The target is a bacterial PadR-type transcription regulator N-terminal domain-containing protein.

Target sequence: MSIDAAGILERKNTDSMTTIKLETKATAMQQEAYWENLVKRSLCRFLLLAQLDKGPLHGYGINQAIKEACQGCCEPTEAMVYSTMKELQDGGYVDCRMEEHQGRQRRVCWLTESGQEAFKAAARVWQRMLPTVQGYVELALYEDK

Starting binder sequence: GYNLNLLFISPSGKEQPVTIDASSPEEVRKQAFASLREVAKKFDLGDEETLELLEALISEIKKYFKDRGLEEDYKEVMQSMYDSMPDDEFLNN

Modelled complex:
Amino acid sequence: MSIDAAGILERKNTDSMTTIKLETKATAMQQEAYWENLVKRSLCRFLLLAQLDKGPLHGYGINQAIKEACQGCCEPTEAMVYSTMKELQDGGYVDCRMEEHQGRQRRVCWLTESGQEAFKAAARVWQRMLPTVQGYVELALYEDK
Amino acid sequence: GYNLNLLFISPSGKEQPVTIDASSPEEVRKQAFASLREVAKKFDLGDEETLELLEALISEIKKYFKDRGLEEDYKEVMQSMYDSMPDDEFLNN
């Protein structure tokens, strides 16, 4: 315990401990959260490829690009974006280098030729799936049964 | 500096306390990754569980900085993560 310059007892910022629990309980499929999580995981690679196709991105700009792309729908976590970027780099789909940006060295990342091919391949799969998905959404939510 | 006291709890109930006591965003990143490796080893976590742990850890770090009005410092933590990405091998053990 200590007293600050104003004579008020000041709590140490280390007095409490934050708990991080790994969950074992599966989310039920009836919950939208179950499906939102699957969508996040399915789209993170595709959205990253799509944003990098628009041009190189650095550090936190990668997270900003994904946030803007998602527009409030199924946004991947920042940790998921990071781990996916590492996976893409390890696989040869993304390349990065240190560059000066606003007076500071920052790692800038770009699609490789393989990454561009991967983006087009993924887009072709989505192109085939979108009409089917839309049709079943209409059946489930908007058509009388 | 930055001071986070964390308690990790495994699905089986194992507990591991961790302290991040850092003077810079880069050091927050270094200590966070060192802690993640230590906990993953002690809990004998697989790759998927380790990624879940990373997600939880980053979420708490983000909250810590947001609660203190230090969002720009949090952005620097994430920048440091991307800057060190080729050298971070904890996900590829």

All structures and changes in binding described here are computed, and none has been measured experimentally.

The first design changes binder Tyr74 to Arg and Met85 to Val, and its predicted affinity declines sharply. Both positions lie in the binder's third helix. Tyr74 packs against and hydrogen-bonds to target Glu78, whereas Arg finds no stable partner despite its complementary charge. Met85 lies against target Tyr82, Met85, Lys86 and Gln89, a surface that the shorter Val only grazes. Either loss could account for the decline, and the starting binder remains the parent sequence.

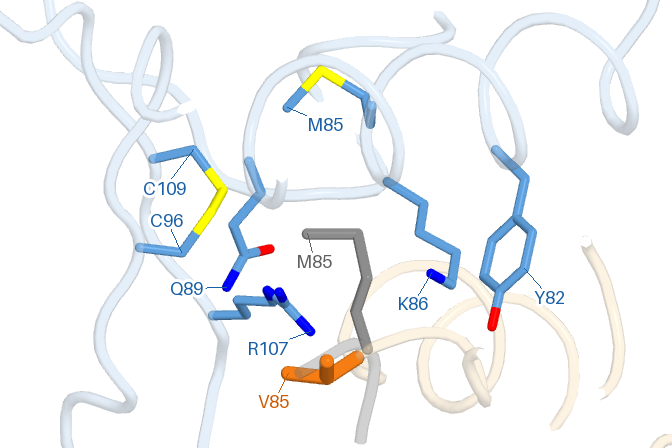
Binder Met85 to Val near target Tyr82, Met85, Lys86 and Gln89, with the old side chain gray, the new one orange and target residues blue. Only one of the repeated predictions is pictured each time, with dashes for its possible hydrogen bonds; the text counts only contacts that most of the models share.

The design with Glu52 to Ala and Glu76 to Tyr is predicted to bind about as well as the parent sequence. Glu52, in the second helix, has only a marginal contact to lose, with target Leu22. In the third helix, Tyr76 replaces a salt bridge to target Arg104 with packing against the same residue, suggesting that the charge pair is dispensable. Neither substitution is kept.

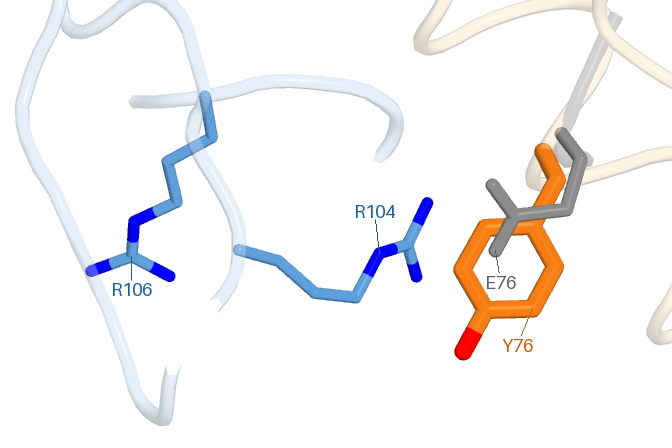
Binder Glu76 to Tyr near target Arg104 and Arg106.

Combining Gln16 to Phe, Ser84 to Gly, Pro86 to Asp and Asp87 to Glu gives a design that looks neither better nor worse in the model. Only position 86, late in the third helix, engages the target. Pro packs against target Arg107, while Asp forms a salt bridge with it and a hydrogen bond to target Gln89. Binder Asp88 meanwhile loses its hydrogen bond to target Tyr82, which may offset the gain. The parent sequence is unchanged.

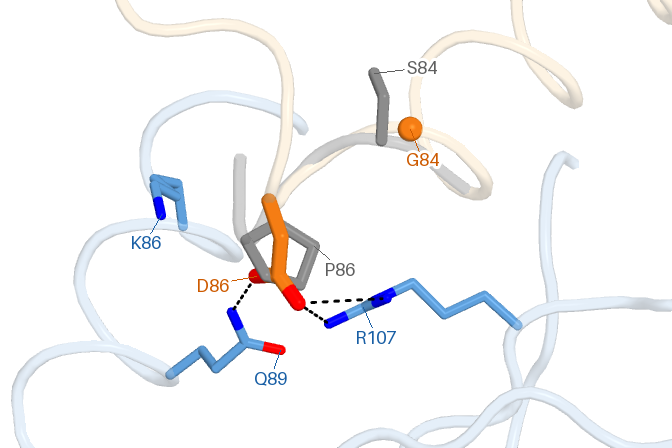
Binder Pro86 to Asp and Ser84 to Gly, with target Lys86, Gln89 and Arg107.

With Tyr74 to Lys and Asp83 to Tyr, predicted affinity falls steeply. The model cannot place this design reliably, so its new contacts are unknown. The substitutions remove the ring that meets target Glu78 and a third-helix carboxylate that hydrogen-bonds to the backbone of target Arg107. Both are rejected.

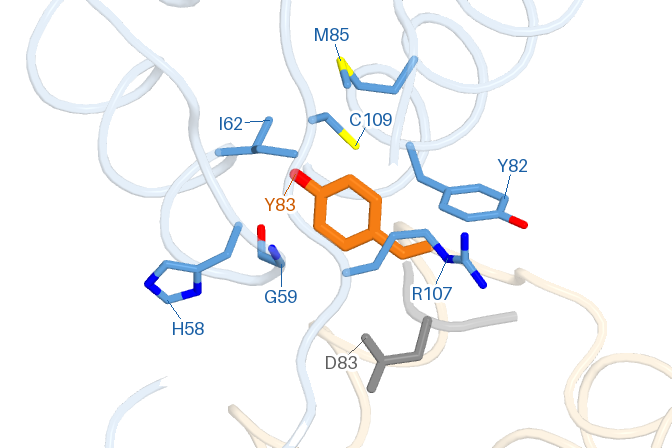
Binder Asp83 to Tyr, laid onto the parent's pose, near target Tyr82, Met85 and Arg107.

The design carrying Asn5 to Tyr, Lys75 to Tyr, Glu76 to Phe and Met85 to Gln is expected to bind far less avidly than the parent sequence. It also lacks a dependable pose. In the parent, first-strand Asn5 rests on target Met17, and Lys75 on target Tyr60. Position 76 has already accepted an aromatic ring, so the other changes are likelier causes, including the polar Gln in place of the well-packed Met85. The design is discarded.

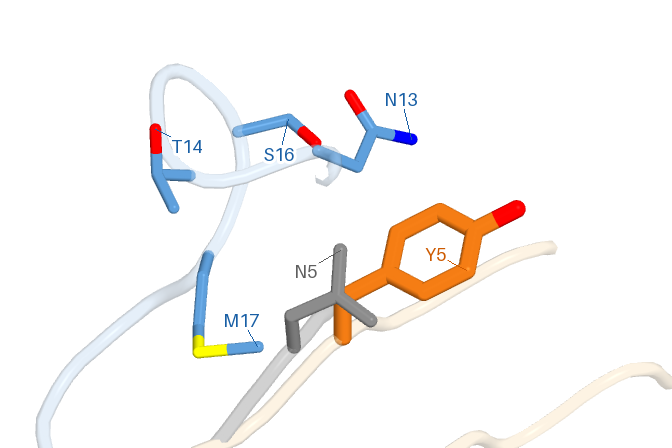
Binder Asn5 to Tyr near target Asn13, Thr14, Ser16 and Met17.

Changing Leu54 to Lys and Glu55 to Leu yields what looks like a much worse binder in the prediction. Both original second-helix residues pack against target Ala79, and the design has no well-defined binding mode. A charged Lys is plausibly a poor partner for that small nonpolar side chain, although its effect cannot be separated from that of Leu55. The parent sequence stands.

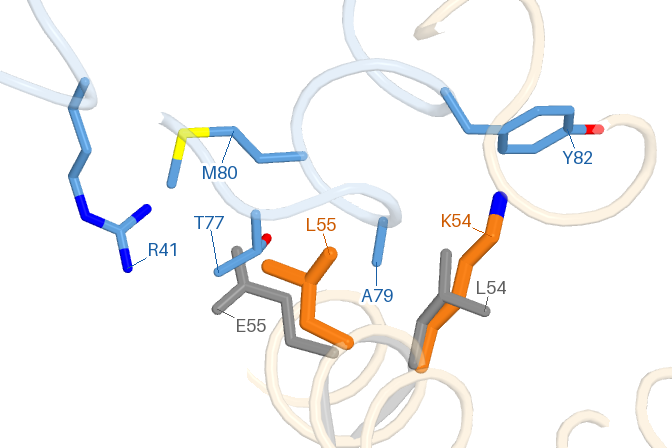
Binder Leu54 to Lys and Glu55 to Leu, laid onto the parent's pose, near target Thr77, Ala79 and Met80.

For the design with Lys63 to Arg and Pro86 to Asp, predicted affinity improves. In the second helix, Arg63 hydrogen-bonds to target Thr18, where Lys had no lasting contact. Asp86 again pairs with target Arg107 and Gln89, which suit a carboxylate, while binder Asp83 loses one backbone hydrogen bond to Arg107. Asp86 brought no net gain in its earlier combination, so it cannot take sole credit. This design becomes the parent sequence.

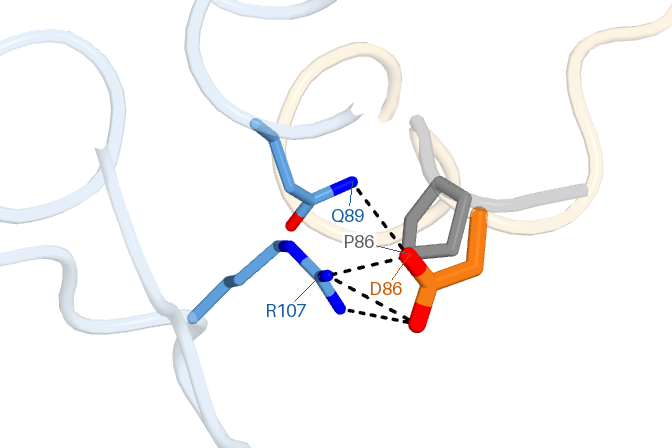
Binder Pro86 to Asp with target Gln89 and Arg107.

The design with Gln16 to Lys, Leu51 to Phe, Glu52 to Asn and Gln79 to Asp is predicted to bind more avidly than the parent sequence. In the second helix, Leu51 just reaches target Ser83, whereas the larger Phe covers target Ala79, Met80 and Ser83. In the third helix, Asp79 trades packing against target Gly59, Tyr60 and Arg106 for a hydrogen bond to the Tyr60 backbone. Lys16 and Asn52 make no steady contact, and binder Glu76 loses its salt bridge. The broader packing and new hydrogen bond probably contribute, though neither is isolated. All four substitutions enter the parent sequence.

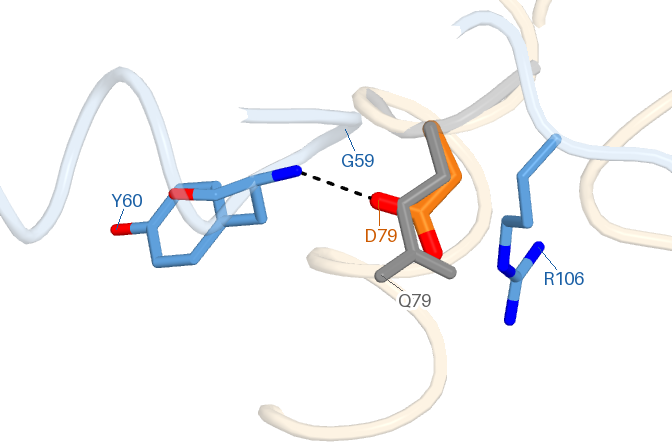
Binder Gln79 to Asp with target Gly59, Tyr60 and Arg106.

With Leu7 to Val, Ile9 to Leu, Glu60 to Ser and Tyr74 to Lys, the modelled design looks far worse. Val7 and Leu9 preserve the first strand's backbone pairing with target Thr18, Ile20 and Leu22. However, second-helix Ser60 lacks the hydrogen bond from Glu to target Thr18, and Lys74 loses target Glu78 and only brushes target Tyr60. This is another large decline involving Tyr74, which suggests that a positive charge cannot replace its ring and hydroxyl. Nothing is carried forward.

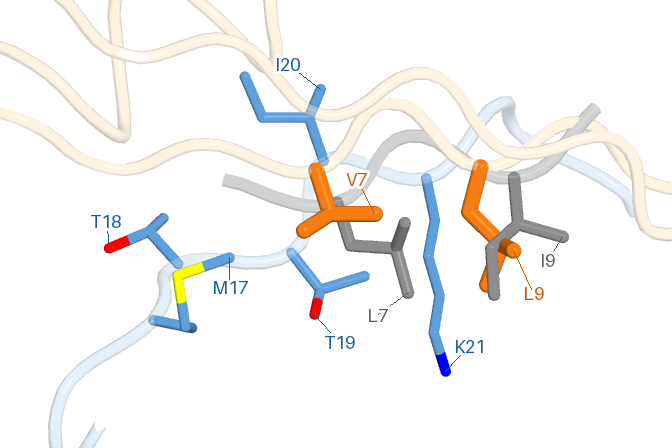
Binder Ile9 to Leu and Leu7 to Val alongside target Met17 through Lys21.

For Glu27 to Asp with Asp67 to Glu, predicted affinity holds steady. These positions, in the first and second helices, keep their charge and have no stable target contact before or after. The parent sequence is retained.

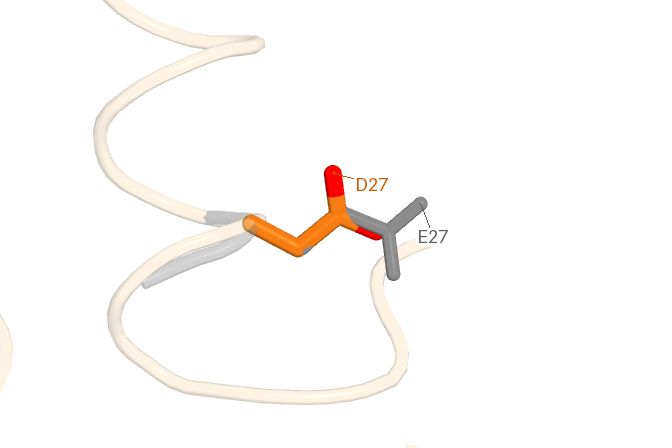
Binder Glu27 to Asp, with no target residue close enough to be drawn.

The design with Phe8 to Leu and Asp67 to Glu is expected to bind about as avidly as the parent sequence. First-strand Leu8 packs against target Ile20 as Phe does, so an aliphatic side chain appears sufficient. Binder Leu91 loses its packing on target Ser83 and Lys86 without evident cost. The substitutions are not adopted.

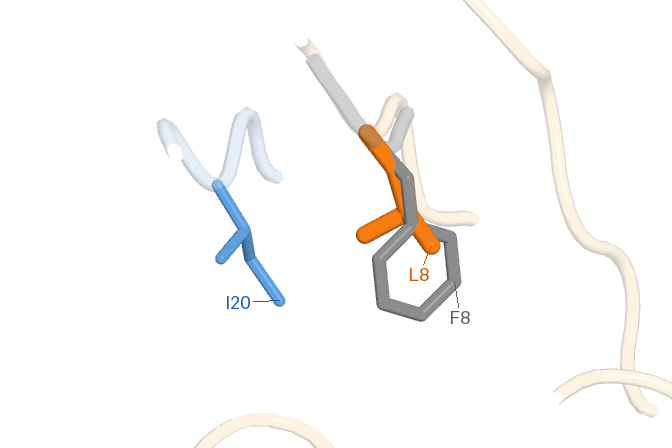
Binder Phe8 to Leu beside target Ile20.

Combining Phe8 to Leu, Phe33 to Leu, Met81 to Phe and Tyr82 to Phe gives a design that looks like a worse binder in the model. Leu8 was tolerated before, which points to the other changes. First-helix Leu33 no longer reaches target Tyr82, although Phe81 in the third helix still does. Binder Phe82 stays packed among target Gly59, Ile62, Asn63, Tyr82 and Met85, but has no hydroxyl to hydrogen-bond to Asn63. The lost ring at 33 and hydroxyl at 82 are both plausible causes, and the parent sequence is kept.

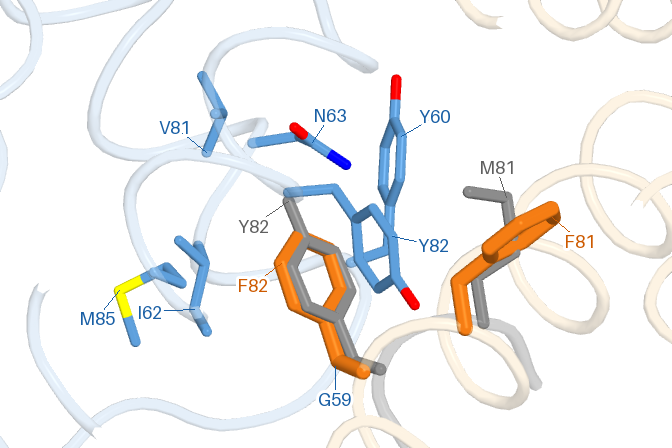
Binder Tyr82 to Phe and Met81 to Phe near target Gly59, Ile62, Asn63, Tyr82 and Met85.

With Asn3 to Val, Leu7 to Phe, Phe43 to Met and Asp86 to Leu, computed affinity declines markedly. Val3 loses only marginal contacts, and Phe7 maintains the strand pairing while adding contact with target Thr19. First-helix Met43 lacks the packing of Phe against target Leu22. Leu86 still touches target Arg107 but cannot form a salt bridge. These two losses may explain the result, along with reduced packing on target Glu78 by binder Lys62 and Tyr74. The design is rejected.

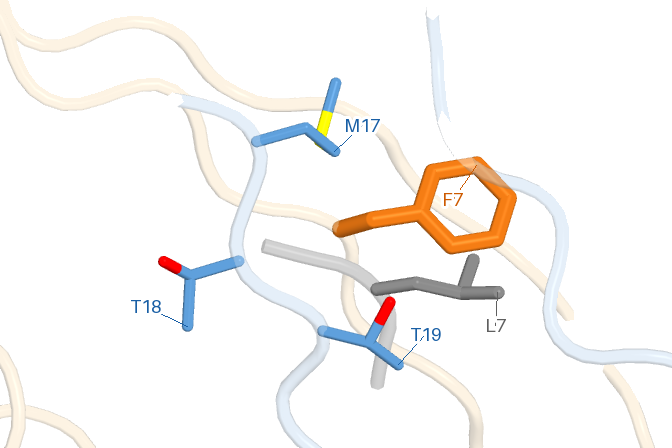
Binder Leu7 to Phe with target Met17, Thr18 and Thr19.

The design with Leu4 to Lys, Asn5 to Gln, Leu53 to Ile and Glu55 to Lys is predicted to bind much less avidly than the parent sequence. Gln5 and Ile53 keep their predecessors' contacts, and first-strand Lys4 gains hydrogen bonds to target Asn13 and Thr18. Lys55 abandons target Thr77 and Ala79 for a salt bridge with target Glu78. The binder shifts, separating its Phe33 from target Tyr82 and its Phe51 from target Met80. The new polar contacts apparently do not compensate for the altered fit, and none of the substitutions is kept.

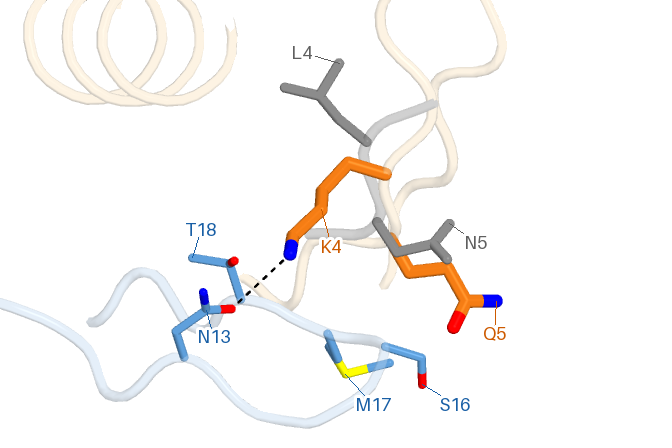
Binder Asn5 to Gln and Leu4 to Lys near target Asn13, Met17 and Thr18, with the parent laid onto the new pose.

Changing Asn3 to Leu and Ile58 to Val gives a design that looks equivalent to the parent sequence in the prediction. Leu3, early in the first strand, exchanges glancing contacts with target Lys12 and Asn13 for packing on target Thr14. Second-helix Val58 still meets target Ala79, so the smaller nonpolar residue seems adequate. The parent sequence is unchanged.

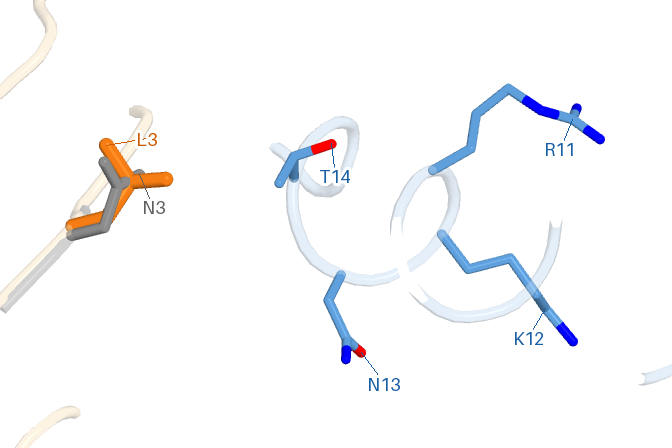
Binder Asn3 to Leu near target Arg11 through Thr14.

For Leu7 to Arg, Pro11 to Ala, Asp83 to Leu and Leu91 to Phe, predicted affinity stays about level. Arg7 retains the backbone pairing and the contact with target Met17. In the loops, Ala11 loses target Leu22, and Phe91 keeps target Tyr82 and Lys86 but not Ser83. Leu83 exchanges a hydrogen bond to the target Arg107 backbone for packing on target Met98, Gln105, Arg106 and Arg107. Gains and losses may cancel, and the parent sequence is retained.

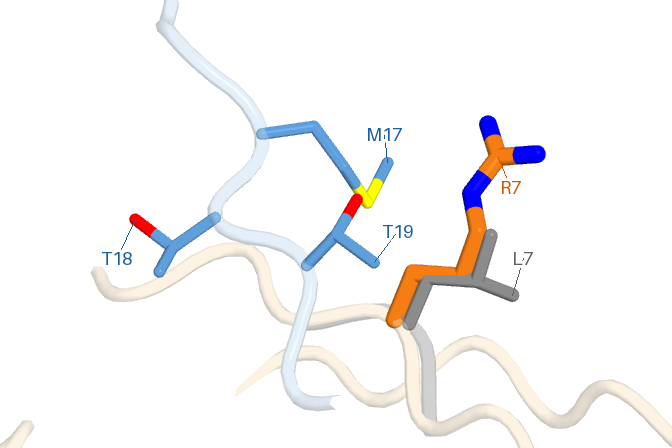
Binder Leu7 to Arg with target Met17, Thr18 and Thr19.

The best design overall carries Gln16 to Lys, Leu51 to Phe, Glu52 to Asn, Lys63 to Arg, Gln79 to Asp and Pro86 to Asp. It is predicted to bind far better than the starting binder, with a confidently modelled interface, although the Arg63 hydrogen bond does not persist in it.

Final binder sequence: GYNLNLLFISPSGKEKPVTIDASSPEEVRKQAFASLREVAKKFDLGDEETFNLLEALISEIKRYFKDRGLEEDYKEVMDSMYDSMDDDEFLNN

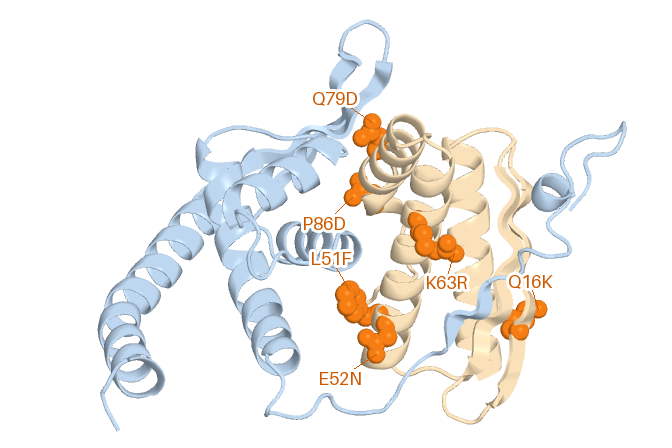
The final complex, with the target pale blue, the binder pale orange and side chains that differ from the start as orange spheres.

The predictions favor a binder that pairs the backbone of its residues 5, 7 and 9 with the target strand around Ile20 and packs helices against the target surface from Tyr60 to Gln89. Side chains on that strand have some latitude, with Arg tolerated at binder position 7 and Leu at 8. Nonpolar residues appear to suit binder positions 51, 54 and 58 around target Ala79, as do Phe33 against target Tyr82, Phe43 against target Leu22 and the long Met85 against the same helix as Tyr82. The favored polar contacts join binder Tyr74 to target Glu78, binder Tyr82 to target Asn63, binder Glu55 to target Thr77, binder Asp79 to the target Tyr60 backbone, and binder Asp86 to target Arg107 and Gln89.

The predictions disfavor designs with Lys or Arg at binder position 74, Val or Gln at 85, Lys at 54, or a replacement for Glu55. They also disfavor designs that remove the rings at 33 or 43, the hydroxyl at 82 or the acquired charge at 86. Each of these changes was tested only in combination, so the individual preferences remain inferences.